# Editing an antibody Fv against a DUF433 protein

A surface crowded with charged side chains poses a chemical problem: every polar group that a binder buries loses its water and needs a new partner. The target here, a DUF433 domain-containing protein from the Terrabacteria group, offered such a surface, with glutamates and arginines on helices beside a few nonpolar residues. All structures and binding effects were predicted by computation, and none was measured.

Target sequence: MTLTVVAETAPLRENDGVMLVGNTRVPLDTVITVFNQGMTAEEIVCRYPSLNLADVYGTISFYLNHQEEVEIYLEKRRRQSQEIRVMNQTRFDSKVLRDRLLARKTDY

Starting Fv: VH: EVQLQQSGAELVRPGASVKLSCTASGFTITEYGIHWVKQRPEQGLEWIGRIFPKLSSARYAPKFQDKATITADTSSNTAYLQLSSLTSEDTAVYYCTRWYEDYYLLDAYWGQGTTLTVSS VL: DIQMTQTTSSLSASLGDRVTISCRASQDVRYNLNWYQQKPDGTVKLLIYYADYLRSGVPSRFSGSGSGTDYSLTISNLEQEDIATYFCQQAYRAAFTFGGGTKLEIK

Here is the predicted structure of the unmutated complex.
């Protein structure tokens, strides 16, 4: 009896410039941020129940093997979010900005 | 309104243990991380650790691994910090904080602090 | 652990001044840098998160800047209520360490 070893594709998909984990709406951004803060994969799944554990470990593995590339991606994403927040404050009050950020939260 | 109400000041003897409490109102602690921070006079702030109450999962800074135990009781919406084998180095103000974070939003609310005095 | 350094332990400034408080990390924290205000009564509030995001309800005279290992908090048009100690904190990797604080006094 022989175990066949194959390369696994990272459980990431792109939607409109945003990398998402598995078949969920949870961004790569979220998983890596909380992982760096010391959450285990099990805690991550508990907090974001749409994720499955294998996809979380696969995402972490991809990050650990591609740290610089992923960090560059995350920095670009953060700057995009900052630009949206600043734009909304100059046209709308902070309530509008918070509502848009909370709408992103509910997609998790 | 989000509030964290901490237990009152404690005066304890060296070698004893103490359990400090942090009761949440305006939110349910199971949806957040609860962190504990120590502040001694003329010393900065020190992160002790945190708990995710939903899993009863606590993590500690290495310095506090053998000193502190963080727990939560979801039925009373309360987090606890237990400190063991107290010495004068444990005399400090202890804060609990509620953390929310994703990549785009971080927020933190702090309790009022609890003064612990360890004295002969 | 990532060490956070605030080399200025105290500052004196006049009302209406612009002051800048510096914070340095021992390694790149990728904008995961918070600023807190501790009033003399011990009350602590978050001011700035992700280096330059102003928390809702914080006066716009507060701002953050920086990248990599070097970050700053700026207070423009200094007011009496700004008497406090200011702490930076990295939130990049646990343990989430703090700077030693900068005590701001109005002369």

Numbering runs sequentially along each chain and follows no antibody scheme. Binder residues are marked VH or VL, and unmarked residues belong to the target. Each trial edited the incumbent, the best design so far, and was compared with it.

## Trial 1: VH Y103G and VL Y53R

There was reason to expect that VH Y103G with VL Y53R would strengthen binding. In CDR-H3, VH Tyr103 had lain against target Asp29, Leu74 and Arg78, whereas glycine only grazed Thr33. In CDR-L2, VL Arg53 exchanged packing on Gln82 and Arg85 for a hydrogen bond to the Arg78 backbone, despite the like charge of nearby Arg85. Removing a ring may have let CDR-H3 settle differently, since VH Asp102 gained a backbone hydrogen bond to Thr30. Both edits were kept, their contributions unresolved.

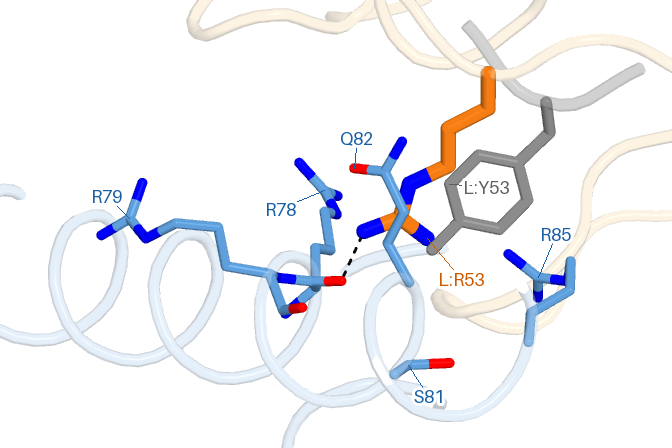
VL Y53R near target Arg78, Gln82 and Arg85, with the old side chain gray, the new one orange and target residues blue. The close-ups each come from a single predicted structure, whose polar contacts are dashed; some don't hold up in repeat predictions, and the text doesn't count them.

## Trial 2: VH Y104V

As for VH Y104V, the binder was predicted to bind worse. The CDR-H3 tyrosine had touched target Pro27 and hydrogen-bonded to Arg77, while valine made no lasting contact. VH Glu101 also lost its hold on Thr33 and Gln37, so the cost may have come from disturbing the loop. The edit was dropped.

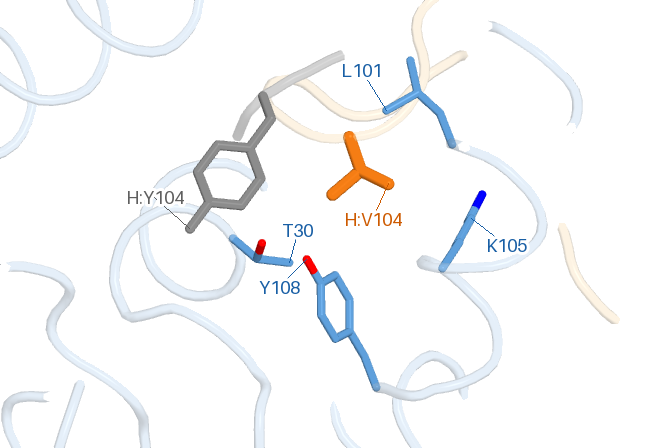
VH Y104V near target Thr30, Lys105 and Tyr108, with the old binder laid onto the new pose.

## Trial 3: VL D52K and F96T

The affinity of the VL D52K/F96T variant was estimated to be below the incumbent's. VL Asp52 had only brushed target Gln82, and VL Phe96 in CDR-L3 had rested on Gln37. The variant could not be placed reliably on the target, so its contacts offered no explanation. Neither edit was retained.

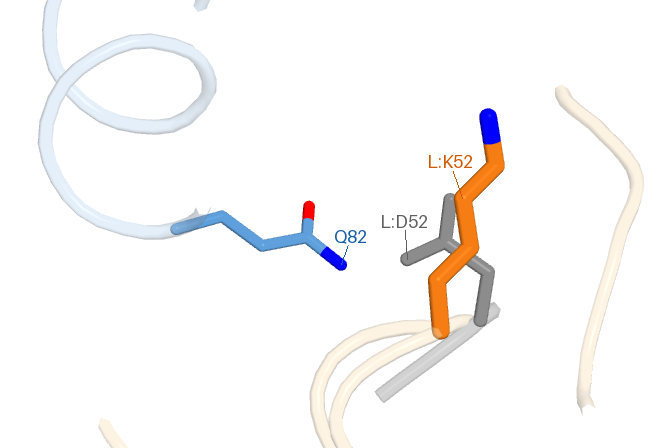
VL D52K with target Gln82.

## Trial 4: VH W99F

VH W99F was expected to leave affinity essentially intact. Both rings at this CDR-H3 position made only glancing contact with target Gln37, suggesting that the larger one added little at this stage. Tryptophan stayed.

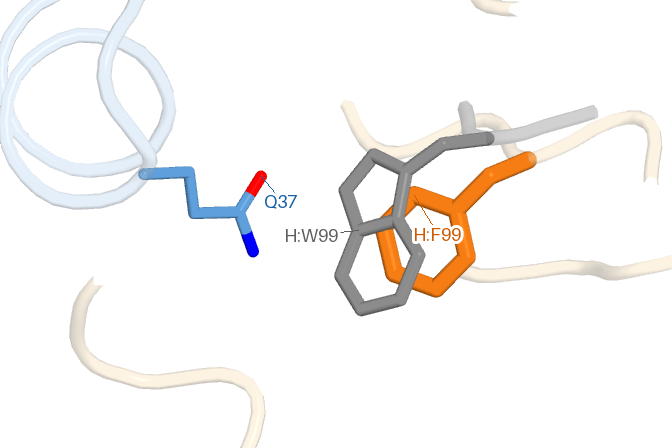
VH W99F beside target Gln37.

## Trial 5: VH Y100F and VL R30M

In the model, VH Y100F with VL R30M seemed inconsequential for binding. VH Phe100 packed against target Arg47, which tyrosine had scarcely reached. In CDR-L1, VL Met30 preserved packing on Glu71 but forfeited the salt bridge to Glu75. Gain and loss may have cancelled, or both may have been small. The incumbent stood.

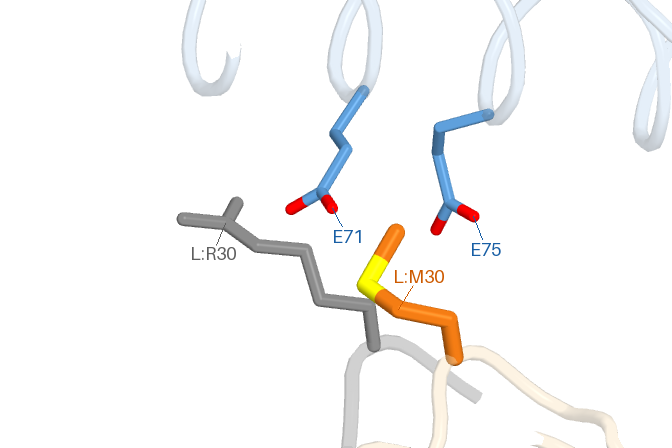
VL R30M beside target Glu71 and Glu75.

## Trial 6: VH F52Y and W99N

There was reason to expect weaker binding from VH F52Y with W99N. In CDR-H2, VH Tyr52 covered target Met39 and Glu43 as phenylalanine had, but VH Asn99 lost the light touch on Gln37. The pose shifted, and CDR-H3 lost hydrogen bonds to Gln37 and Thr30. Position 99 might need a ring to brace the loop, although the added hydroxyl could also have been responsible. Both edits were discarded.

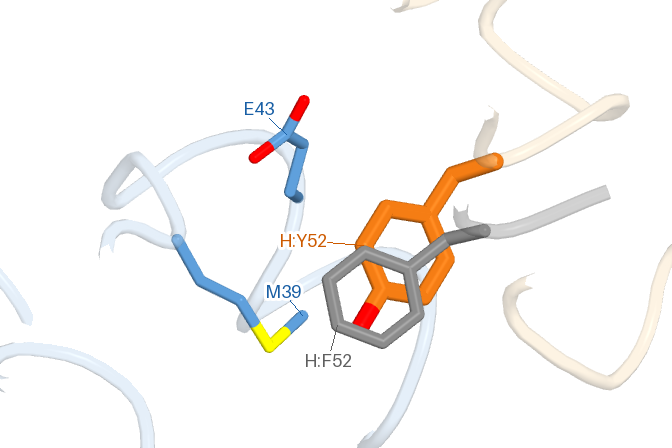
VH F52Y beside target Met39 and Glu43.

## Trial 7: VH D102S and VL S56L

As for VH D102S with VL S56L, the binder was predicted to bind about as well as before. The CDR-H3 backbone hydrogen bond to target Thr30 disappeared, as did the bond from VL Ser56 in CDR-L2 to target Ser94. In a shifted pose, new interactions, including a salt bridge between VL Asp52 and Arg78, may have compensated. Neither edit was kept.

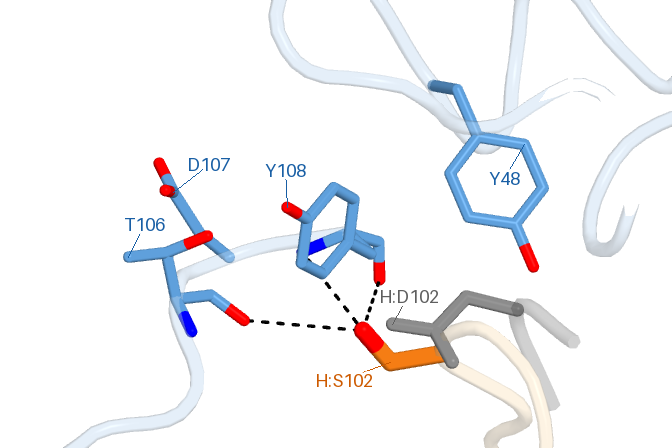
VH D102S near target Tyr48 and Tyr108, with the old binder laid onto the new pose.

## Trial 8: VH G33L

The VH G33L variant's affinity was estimated to exceed the incumbent's. Glycine in CDR-H1 had made no stable contact, whereas leucine reached target Met39. Covering a methionine with a hydrocarbon side chain buries nonpolar surface without stranding a polar group, which probably outweighed the contacts that VH Glu101 lost with Thr33 and Gln37. The edit was carried forward.

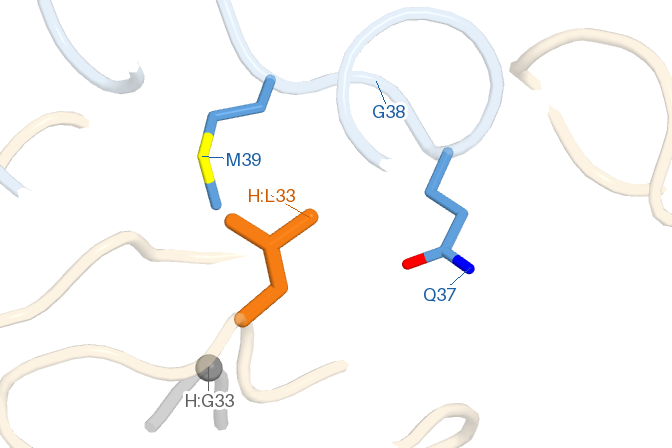
VH G33L beside target Gln37, Gly38 and Met39.

## Trial 9: VH D102G and VL R30P

VH D102G with VL R30P was expected to lower affinity. VH position 102 barely met the target before or after. VL Arg30, however, had formed a salt bridge with Glu68 and packed on Glu71, while proline merely grazed Gln67. Since methionine had been tolerated there, lost reach or altered backbone geometry seemed likelier causes than lost charge alone. The pair was rejected.

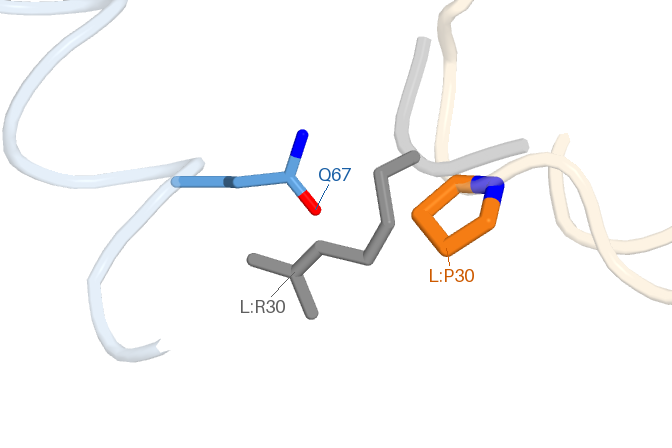
VL R30P near target Gln67, with the old binder laid onto the new pose.

## Trial 10: VH S57R

VH S57R, placed in the incumbent, appeared unfavorable to predicted binding. The CDR-H2 serine had hydrogen-bonded to target Glu43, and arginine replaced this with packing and a salt bridge. Those contacts did not explain the decline. Possibly Glu43, paired with VH Arg50 in the starting design, could not repay the cost of desolvating another cation. Serine remained.

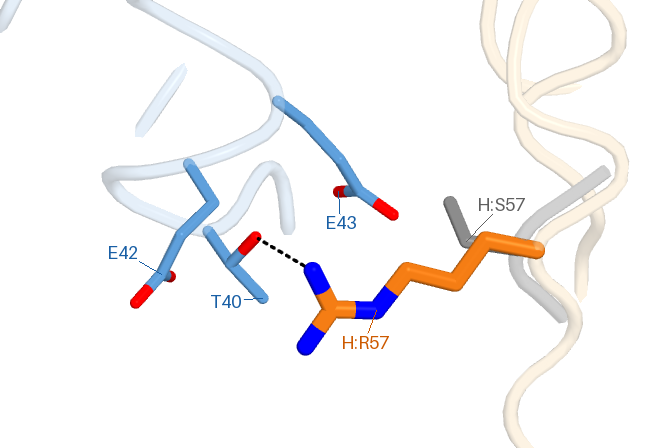
VH S57R beside target Thr40, Glu42 and Glu43.

## Trial 11: VH Y100L and VL A94L

There was reason to expect that VH Y100L with VL A94L would strengthen binding. VH Leu100 maintained the packing on target Gln37. In CDR-L3, VL Leu94 settled against Gly38, which alanine had hardly touched, and VH Arg59 gained a hydrogen bond to that glycine's backbone. A closer fit around this target loop was a plausible cause, though neither edit was tested alone. Both entered the incumbent.

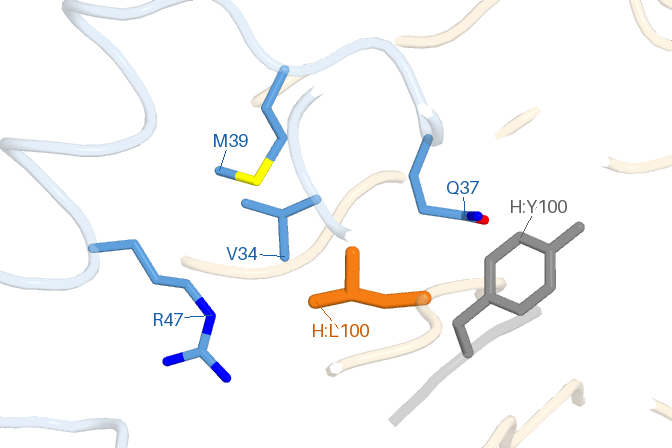
VH Y100L among target Val34, Gln37, Met39 and Arg47.

## Trial 12: VH L55F and Y104W

As for VH L55F with Y104W, the binder came out binding worse in the prediction. VH Phe55 in CDR-H2 added target Glu42 to leucine's contacts with Glu43 and Cys46. VH Trp104 traded the Arg77 hydrogen bond for packing on Ser81. Larger rings thus found new contacts without a net benefit, for reasons that remained unclear. Both were dropped.

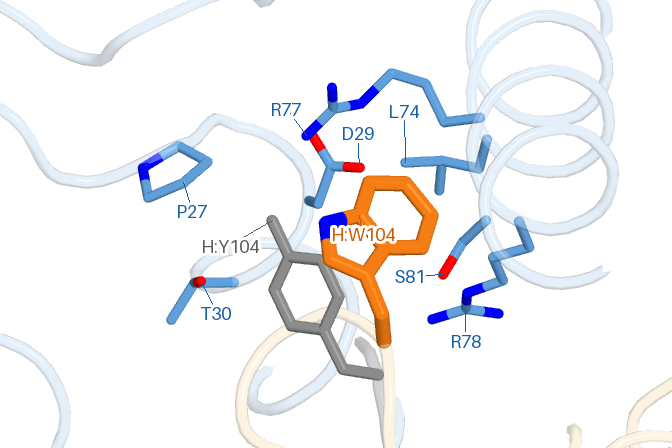
VH Y104W near target Pro27, Arg77 and Ser81.

## Trial 13: VH Y104G

The VH Y104G variant's affinity was estimated to be close to the incumbent's. The hydrogen bond to target Arg77 vanished, while VH Leu100 gained packing on Arg47 and VH Glu101 bonded to Gln37. The tyrosine therefore looked dispensable here. Valine's earlier penalty may have reflected its β-branched shape, which restricts a loop more than glycine does. Tyrosine was retained.

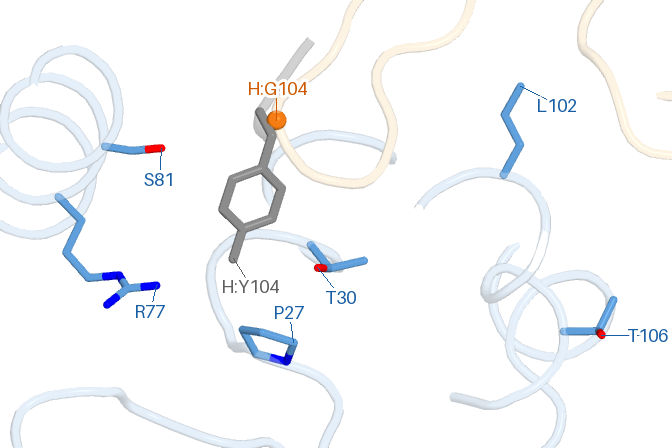
VH Y104G near target Pro27, Arg77 and Ser81.

## Trial 14: VH L33I

VH L33I was expected to lower affinity. Isoleucine failed to maintain leucine's contact with target Met39, and VH Phe52 lost that contact too. Because these isomers are similarly hydrophobic, shape was the likely difference, with branching nearer the backbone suiting this spot less well. Leucine stayed.

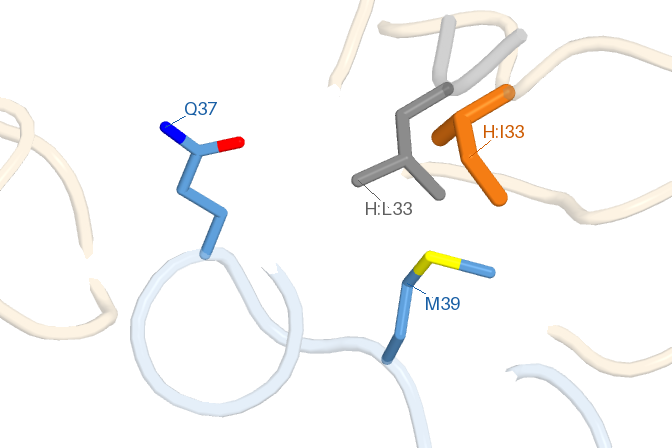
VH L33I near target Gln37 and Met39.

## Trial 15: VH E31L and E101D

Together, VH E31L and E101D appeared highly favorable, giving a large gain in predicted binding. In CDR-H1, VH Glu31 had barely reached target Arg47, whereas leucine packed on Cys46 and made a backbone hydrogen bond to Arg47. In CDR-H3, the shorter VH Asp101 kept the Thr33 contact and Arg78 salt bridge while forming a backbone hydrogen bond to Gln37. VH Tyr32 and VH Leu100 also closed onto Arg47. Both loops apparently fitted more snugly, but the credit could not be divided. Both edits were adopted.

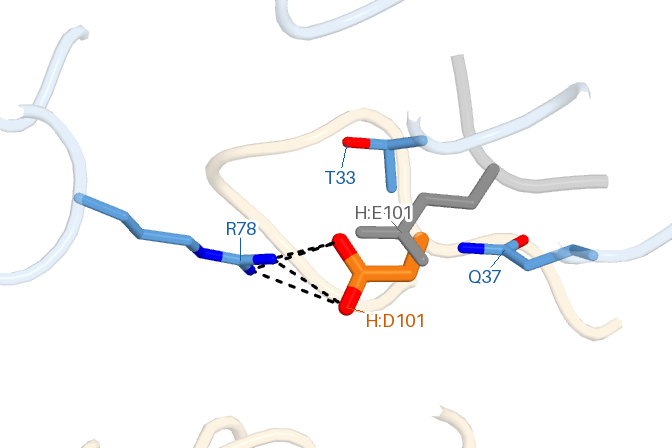
VH E101D among target Thr33, Gln37 and Arg78.

## Trial 16: VH G103L and VL L94V

There was reason to expect that VH G103L with VL L94V would weaken binding. VH Leu103 packed on target Asp29 but lost glycine's backbone hydrogen bond to Arg78. VL Val94 only skimmed Gly38, where leucine had covered both Gln37 and Gly38. The pose shifted, perhaps from too much bulk at one position or too little at the other. Neither edit was kept.

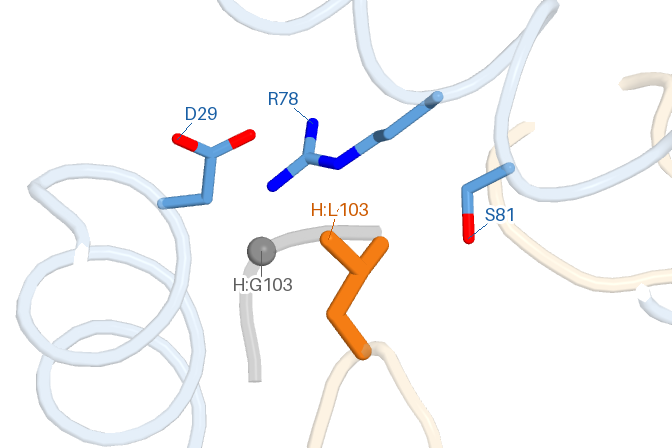
VH G103L near target Asp29, Arg78 and Ser81, with the old binder laid onto the new pose.

## Trial 17: VH D101N and VL F96L

As for VH D101N with VL F96L, the binder was predicted to bind worse. Neutral VH Asn101 kept the backbone hydrogen bond to target Gln37 but lost the Arg78 salt bridge and Thr33 packing. VL Leu96 lost the ring's contact with Gln37, and the pose moved. Either loss could have accounted for the result, and both edits were discarded.

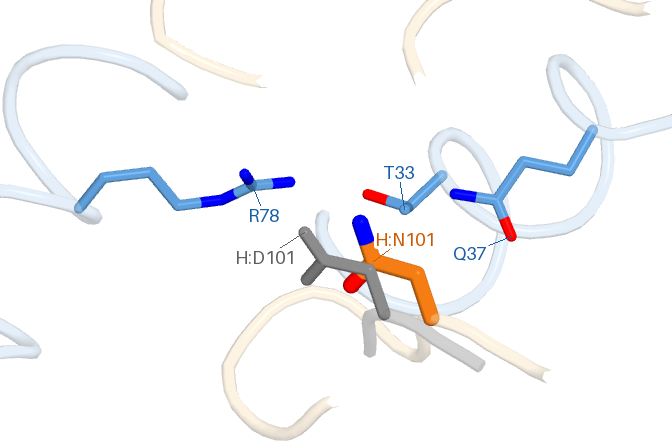
VH D101N among target Thr33, Gln37 and Arg78.

## The resulting design

The best design came from trial 15. It carried VH E31L, G33L, Y100L, E101D and Y103G with VL Y53R and A94L. Its interface was modelled with confidence, and its predicted binding was far better than that of the starting Fv.

Final Fv: VH: EVQLQQSGAELVRPGASVKLSCTASGFTITLYLIHWVKQRPEQGLEWIGRIFPKLSSARYAPKFQDKATITADTSSNTAYLQLSSLTSEDTAVYYCTRWLDDGYLLDAYWGQGTTLTVSS VL: DIQMTQTTSSLSASLGDRVTISCRASQDVRYNLNWYQQKPDGTVKLLIYYADRLRSGVPSRFSGSGSGTDYSLTISNLEQEDIATYFCQQAYRLAFTFGGGTKLEIK

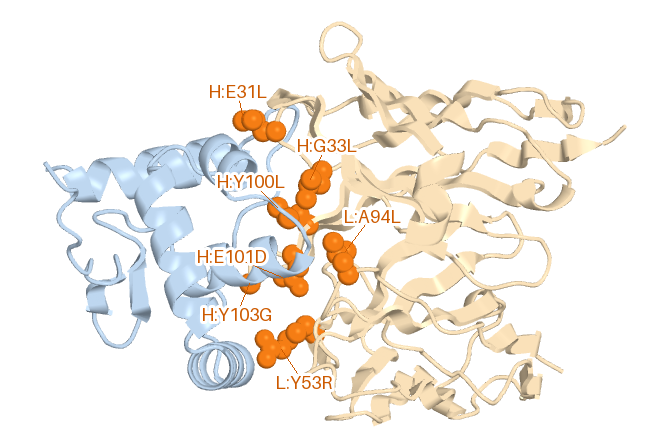
The final complex, with the target pale blue, the binder pale orange and side chains that differ from the start as orange spheres.

## What the target wants from a binder

The predictions favored well-fitted nonpolar side chains around target Gln37, Gly38, Met39, Cys46 and Arg47. The clearest case was leucine at VH 33 against Met39. Leucines at VH 31, VH 100 and VL 94 extended this packing, though each arrived with another edit. Rings at VH 52, VH 99 and VL 96 completed it.

Around target Arg78, the favored arrangement was a short acid at VH 101, glycine at VH 103 and arginine at VL 53, all supported by paired edits. VH Arg50 and VH Ser57 served Glu43. VL Arg30 faced Glu68, Glu71 and Glu75, although its charge was not shown to be essential.

The predictions disfavored isoleucine at VH 33, valine at VH 104 and arginine at VH 57. Pairs that removed the ring at VH 99 or VL 96, put proline at VL 30, or enlarged VH 55 and VH 104 also fared worse. Overall, they favored side chains shaped to the local surface, and an extra salt bridge or a bigger ring did not ensure stronger predicted binding.